# Replacements in a minibinder against a Bradyrhizobium response regulator

The target is a response regulator from an unclassified Bradyrhizobium, or possibly one domain of it.

Target sequence: MEVRHERVDEQWVLLAENDVLLRSHLAQYLRDCGYKVAEAISAYEAITILNRNHPGIEAVISNVEIAGDGFGLSQWLRHNRAGLPILLTGTAQRAADAASQLCRRGSAATASESPDILLRRIQQALANRKAANASGRA

Starting binder sequence: MKLTKKEIRVFDYIADFIQYLIEKKGYSDESAILYLVGDSDKALEEMLEVVKDYASEEEIKEIRKVFKKYIQQ

Modelled complex:
């Protein structure tokens, strides 16, 4: 039996990109590979979409400099949709790569560390610096 | 160690800044951490410049406080 209509839940991607041509191209690419795509041109619009209790969004691709609040979108997701992966992209090439990866694999890699892990990494780096300075020449 | 809710929010901003450094400035994940701790005054000012258009005055104050408490040694 082929997997025709195996009724995998609708898989939505939220695409937050303010460049109209890039956004249109990426959205069509994702739709052609079977995703439903919610499009946003600002962090505020993206959050509005997520607040509508959108049940099928499984990943966010967002320009890191999205208009309105690029860091705010990522912070909002961490606090309100902690299990929802976000792929922050800084160039059209990286946005295209993110979209292609979703089409091939069907999932986004988790990109962000928890605050506790990040703090531990910072503390370790500070300790390493102190050790290096202490062993340096007097 | 127990981070406050405000501190957690700032560390989320720092994680996003690390991603900005990687995506826009060509850092590796490790070199971004080394920049934060090795040039912490410069890193703070660069982060504040990146967030200035959408971070509130209270968030900027908390960012500075977290840097001083945990990063600027």

All structures and outcomes here are computed, and none has been confirmed by experiment.

## Round 1: E23K

E23K in the binder, compared with the starting design, produces about equivalent predicted binding. Binder E23 forms a salt bridge with target R94 and a hydrogen bond to the G90 backbone. Lysine gives these up but pairs with target E65 and lies against V64. With both charges available nearby, one salt bridge seems to substitute for the other. The starting design stays.

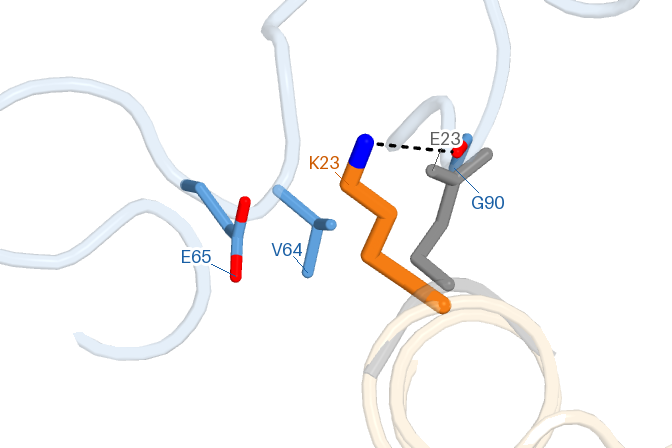
E23K near target V64, E65 and G90, with the old side chain gray, the new one orange and target residues blue. In every panel, a dashed line is a polar contact in that particular model; the text goes by what most predictions agree on, which may be fewer bonds.

## Round 2: V37H

The predicted outcome of V37H for engagement of the target is a loss. V37, in the binder's second helix, rests against target A125, L126 and R129. Histidine is larger and more polar, which may suit this patch poorly, but the variant cannot be placed reliably on the target. Valine stays.

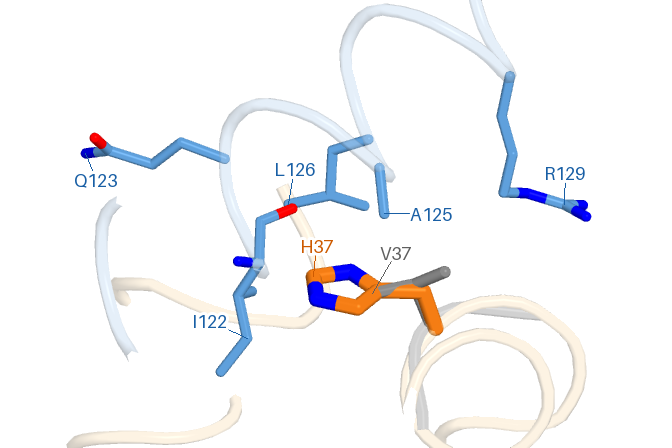
V37H, laid onto the earlier design's pose, near target A125, L126 and R129.

## Round 3: I33W

The expected effect of I33W on affinity is detrimental. Binder I33 lies against target R121. Tryptophan may be too bulky here, although without a dependable model of the complex this remains a guess. Isoleucine stays.

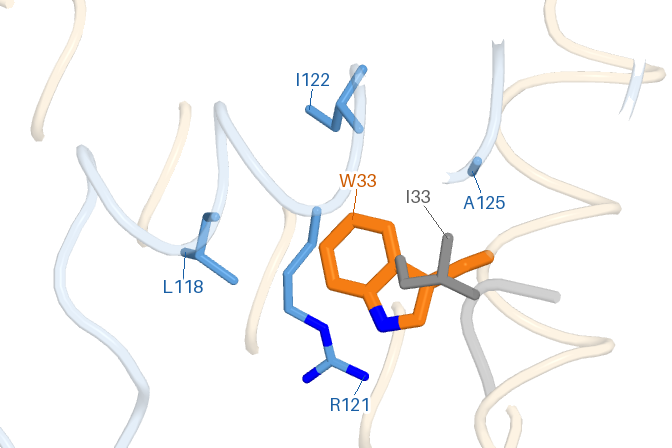
I33W with target L118, R121, I122 and A125.

## Round 4: Y13I + G38D

The Y13I + G38D variant shows greatly improved predicted binding. Binder Y13 leans on target Q75, whereas isoleucine only grazes F71, Q75, R78 and H79. Binder residue 38 just brushes target R129 both before and after, though aspartate brings a complementary charge.

Elsewhere, binder Y20 gains contact with target V64, I33 with I122, and the V37 backbone with R129, while a hydrogen bond to target S74 and salt bridges to E65 and R121 disappear. The binder may sit better overall, but neither replacement can be credited alone. Both enter the best design so far.

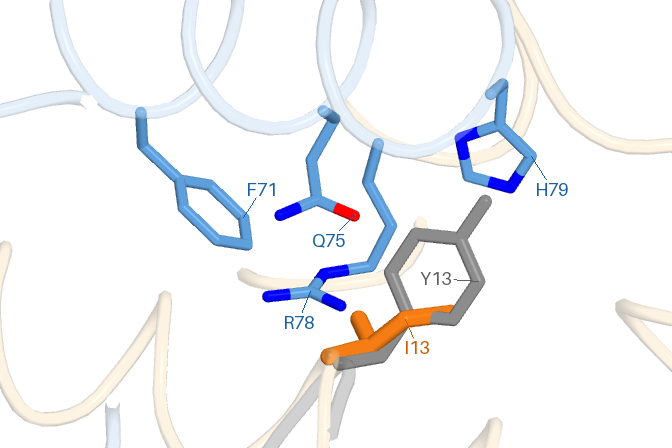
Y13I near target F71, Q75, R78 and H79, with the old binder laid onto the new pose.

## Round 5: D12N + D29N

D12N + D29N, compared with the best design so far, produces roughly equivalent modelled binding. Binder residue 12 loses its salt bridge with target R78, while residue 29 still hydrogen-bonds to R121 and binder I33 gains contact with L118. These two charges appear dispensable, unless opposing effects cancel. The pair is not carried forward.

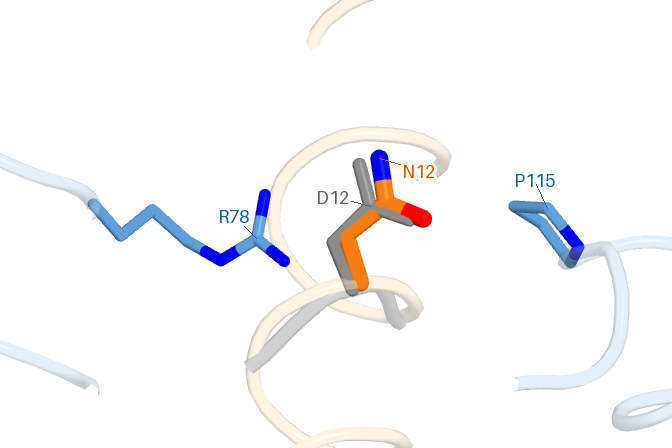
D12N near target R78 and P115.

## Round 6: V51F

For predicted engagement of the target, V51F is a large loss. V51, in the binder's third helix, fits against target F71 and Q75. A phenyl ring may overfill that space, but the variant yields no trustworthy pose to show it. Valine stays.

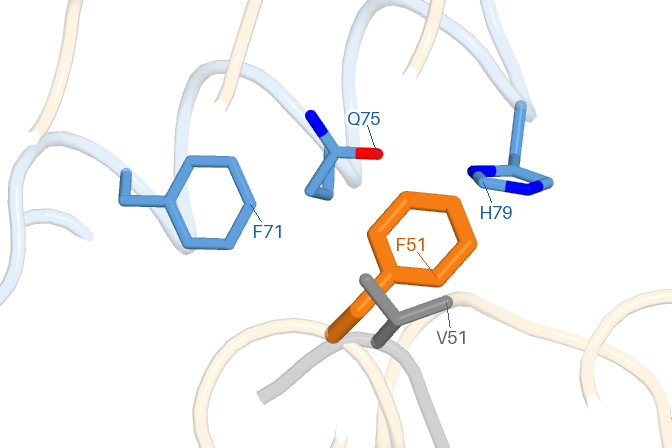
V51F, laid onto the earlier design's pose, near target F71, Q75 and H79.

## Round 7: F11M

The predicted effect of F11M on affinity is detrimental. F11, in the binder's first helix, covers a hydrophobic patch formed by target P115, L118 and L119. Methionine reaches the same residues, though binder I14 loses touch with L118. A broad, rigid, nonpolar ring probably fills the patch better than a flexible chain. Phenylalanine stays.

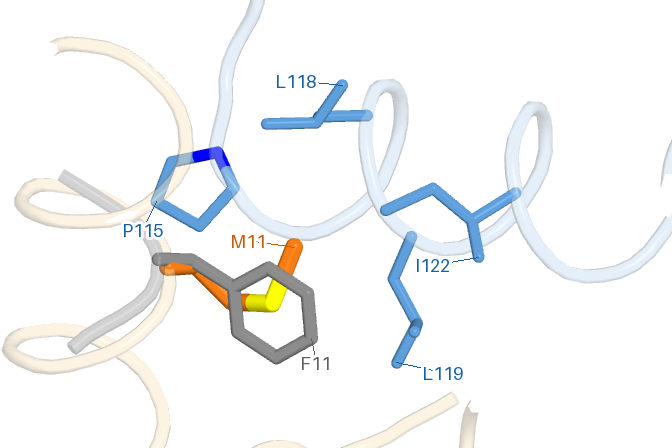
F11M with target P115, L118, L119 and I122.

## Round 8: A15E

The A15E variant shows sharply reduced predicted binding. Binder A15 makes only glancing contact with target S112, E113 and L118. Glutamate puts a negative charge beside E113, and binder Y20 loses its contacts with target V64 and F71. Repulsion is a likely cause, perhaps compounded by crowding. Alanine stays.

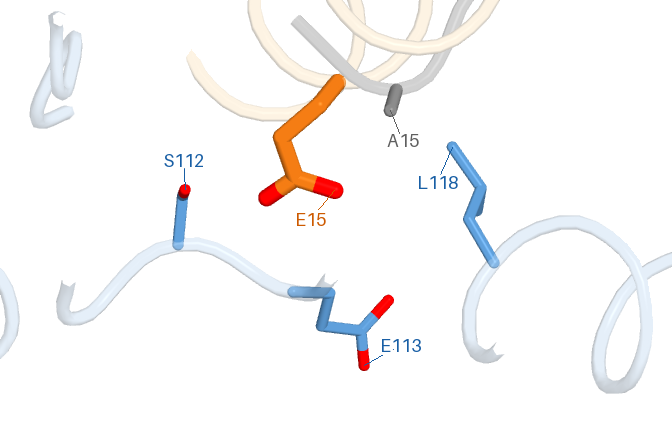
A15E near target S112, E113 and L118.

## Round 9: V37Q

V37Q produces much looser predicted binding than the best design so far. Binder V37 now contacts target L126 and hydrogen-bonds to R129 through its backbone; glutamine keeps no lasting contact. Together with V37H, this suggests that the site prefers a compact, nonpolar side chain. Valine stays.

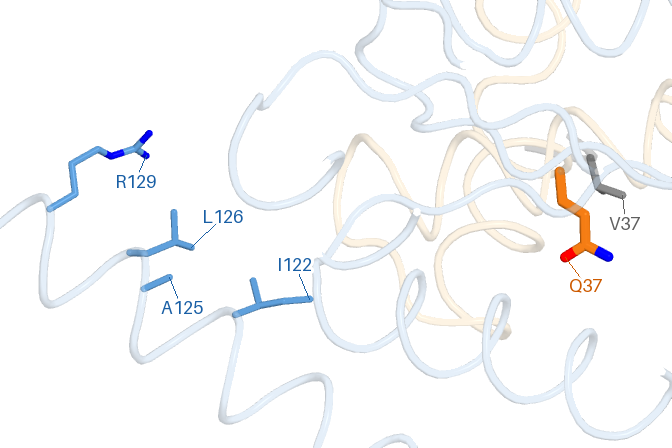
V37Q near target I122, A125, L126 and R129.

## Round 10: D16H + A55L

The computed outcome of D16H + A55L is a large loss of engagement. Binder D16 touches target F71, hydrogen-bonds to Q75 and forms a salt bridge with R78, while A55, in a binder loop, skims H79. Histidine removes the negative charge and leucine adds bulk. Either could be responsible, and no reliable pose emerges. Neither is kept.

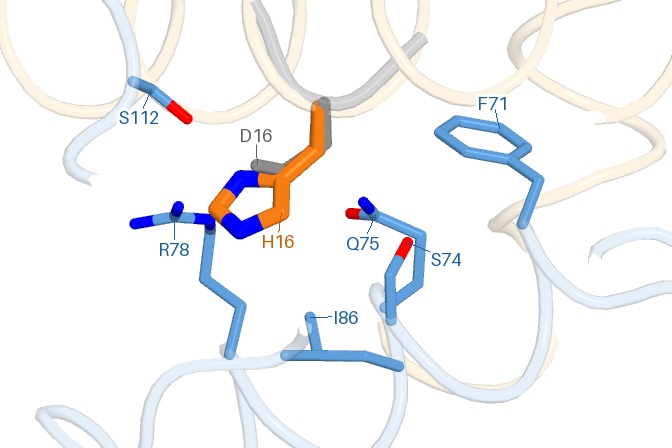
D16H, laid onto the earlier design's pose, near target F71, S74, Q75 and R78.

## Round 11: I13L + I18L

The expected effect of I13L + I18L on affinity is strongly detrimental. Binder I13 lightly touches the target helix bearing F71 and Q75, and I18 rests on target L118. Leucine matches isoleucine in size but branches farther from the backbone, so shape may matter at one or both sites. The variant's placement is too uncertain to say which. Both isoleucines stay.

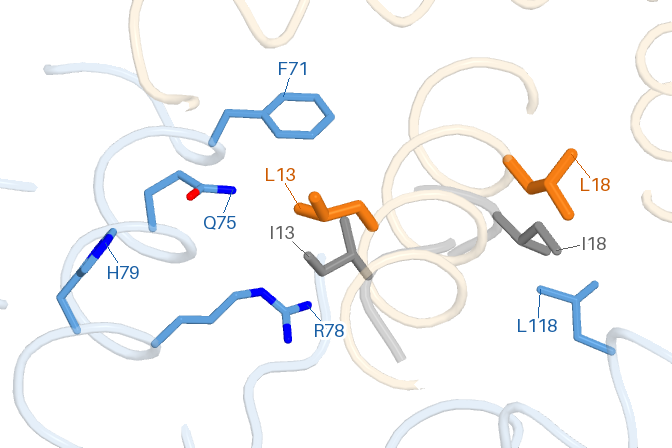
I13L + I18L with target F71, Q75, R78, H79 and L118.

## Round 12: I13A

The I13A variant shows greatly reduced predicted binding. Alanine still grazes target F71 and Q75 but no longer reaches R78 or H79, and binder Y20 loses contact with target V64. Such faint contacts hardly explain so large an effect. Isoleucine may have the size and shape to support the surrounding interface, and it stays.

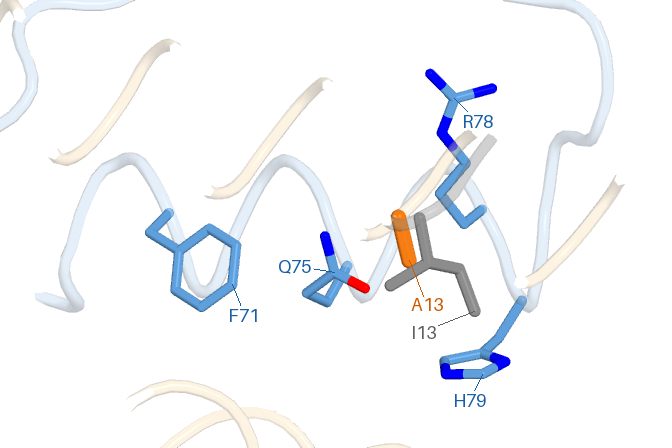
I13A near target F71, Q75, R78 and H79.

## Round 13: Y54W

Y54W, compared with the best design so far, produces much looser modelled binding. Y54, in the binder's third helix, lies along target G72, Q75, W76 and H79. Tryptophan retains only Q75, which suggests that its wider ring system cannot settle against this face of the helix. Tyrosine stays.

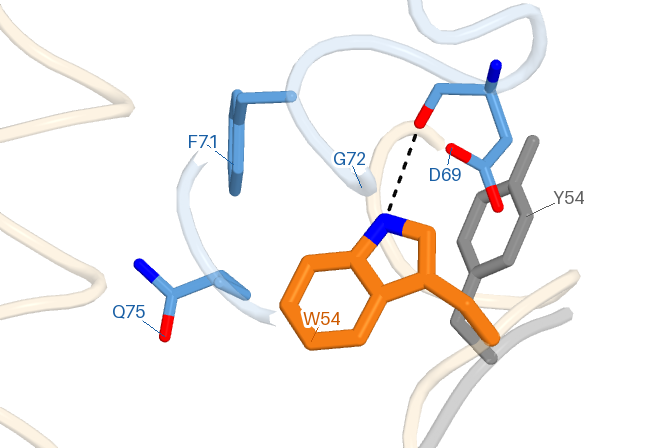
Y54W near target D69, F71, G72 and Q75, with the old binder laid onto the new pose.

## Round 14: F11H + D38N

The predicted outcome of F11H + D38N is a severe loss of engagement. Histidine at binder position 11 keeps target P115 and L119 but loses L118. Asparagine at 38 brushes target R129 much as aspartate does, though without the charge. A polar ring on a hydrophobic patch is a plausible cause, consistent with F11M, but D38N may contribute. Neither is kept.

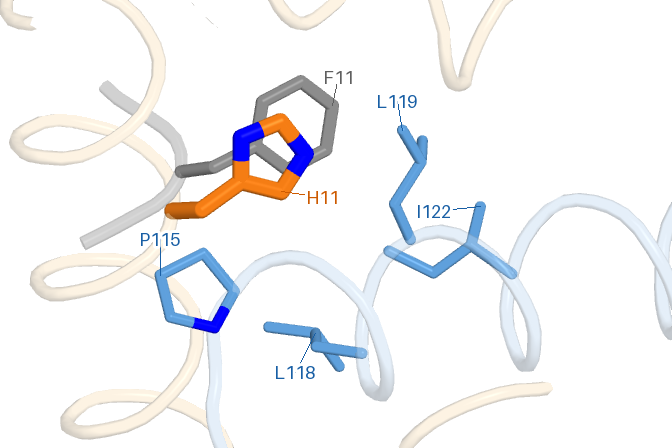
F11H with target P115, L118, L119 and I122.

## Round 15: E23T

The computed effect of E23T on affinity is strongly detrimental. Binder E23 now stretches across target V64, L88 and T89, bonding to the G90 backbone and pairing with R94. Threonine loses both polar links and only skims the surface. Since lysine is tolerated in the starting design, the position seems to need length and a charge of either sign. Glutamate stays.

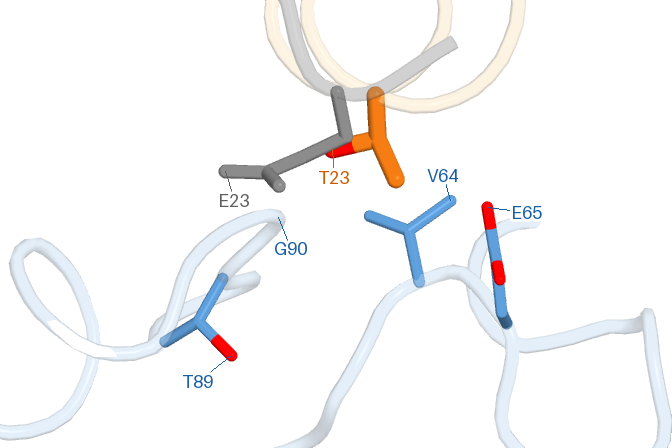
E23T near target V64, E65, T89 and G90, with the old binder laid onto the new pose.

## Round 16: S40P

The S40P variant shows improved predicted binding. Neither serine nor proline makes sustained contact with the target, but binder K24 regains its salt bridge with target E65. Position 40 begins the binder's third helix, where proline is often well accommodated, so it may act indirectly by stiffening the backbone. S40P joins the best design so far.

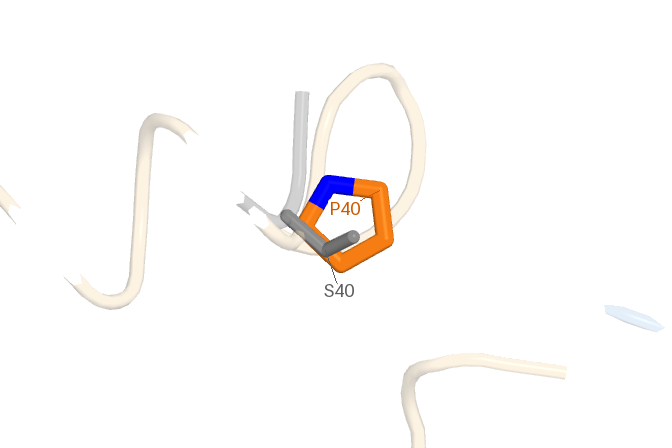
S40P, with no target residue close enough to be drawn.

## Round 17: D39N + V51F

D39N + V51F produces far looser predicted binding than the best design so far. Binder loop residue 39 stays clear of the target in either form. F51 meets target F71 and Q75 as valine does, but binder F17 and M47 lose F71, and Y20 loses V64. The ring probably displaces its neighbors, in keeping with round 6, although an effect of D39N cannot be excluded. Neither is kept.

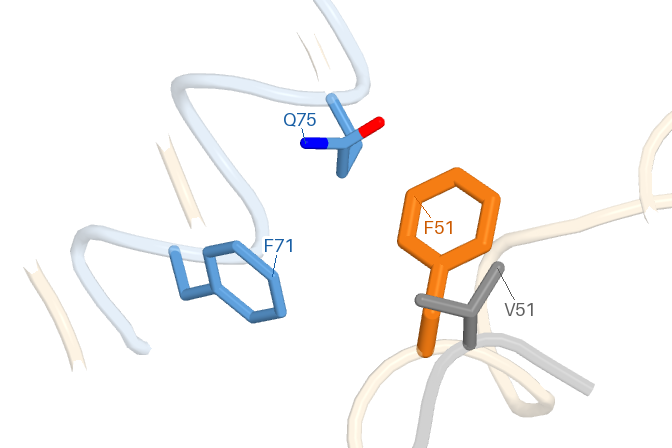
V51F near target F71 and Q75, with the old binder laid onto the new pose.

## The final design

The best design overall carries Y13I + G38D + S40P. It is predicted to bind far better than the starting design, with a confidently modelled interface.

Final binder sequence: MKLTKKEIRVFDIIADFIQYLIEKKGYSDESAILYLVDDPDKALEEMLEVVKDYASEEEIKEIRKVFKKYIQQ

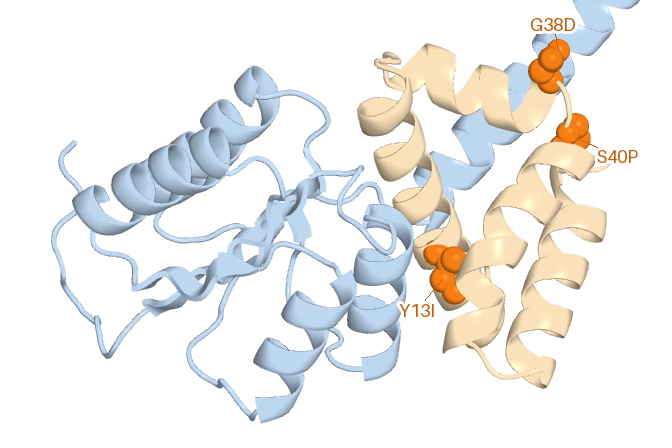
The final complex, with the target pale blue, the binder pale orange and side chains that differ from the start as orange spheres.

## What this target wants from a binder

The predictions favor closely fitted, largely nonpolar side chains on two target surfaces. Along the helix from P115 to R129, binder position 11 does best with phenylalanine and position 37 with compact valine, supported by isoleucines at 18 and 33. Around target F71 and Q75, the preferred binder residues are isoleucine at 13, valine at 51 and tyrosine at 54, with F17, Y20, M47 and V50 also surrounding F71.

Among polar contacts, the models favor a long, charged side chain at binder position 23, reaching target R94 or E65. Binder D16 pairs with target R78 and K24 with E65, though neither is tested alone. Away from the interface, proline at 40 is favored.

The predictions argue against bulkier rings at binder positions 33, 51 and 54, polar side chains at 37, a flexible or probably a polar one at 11, shortening at 13 or 23, and an acid at 15 facing target E113.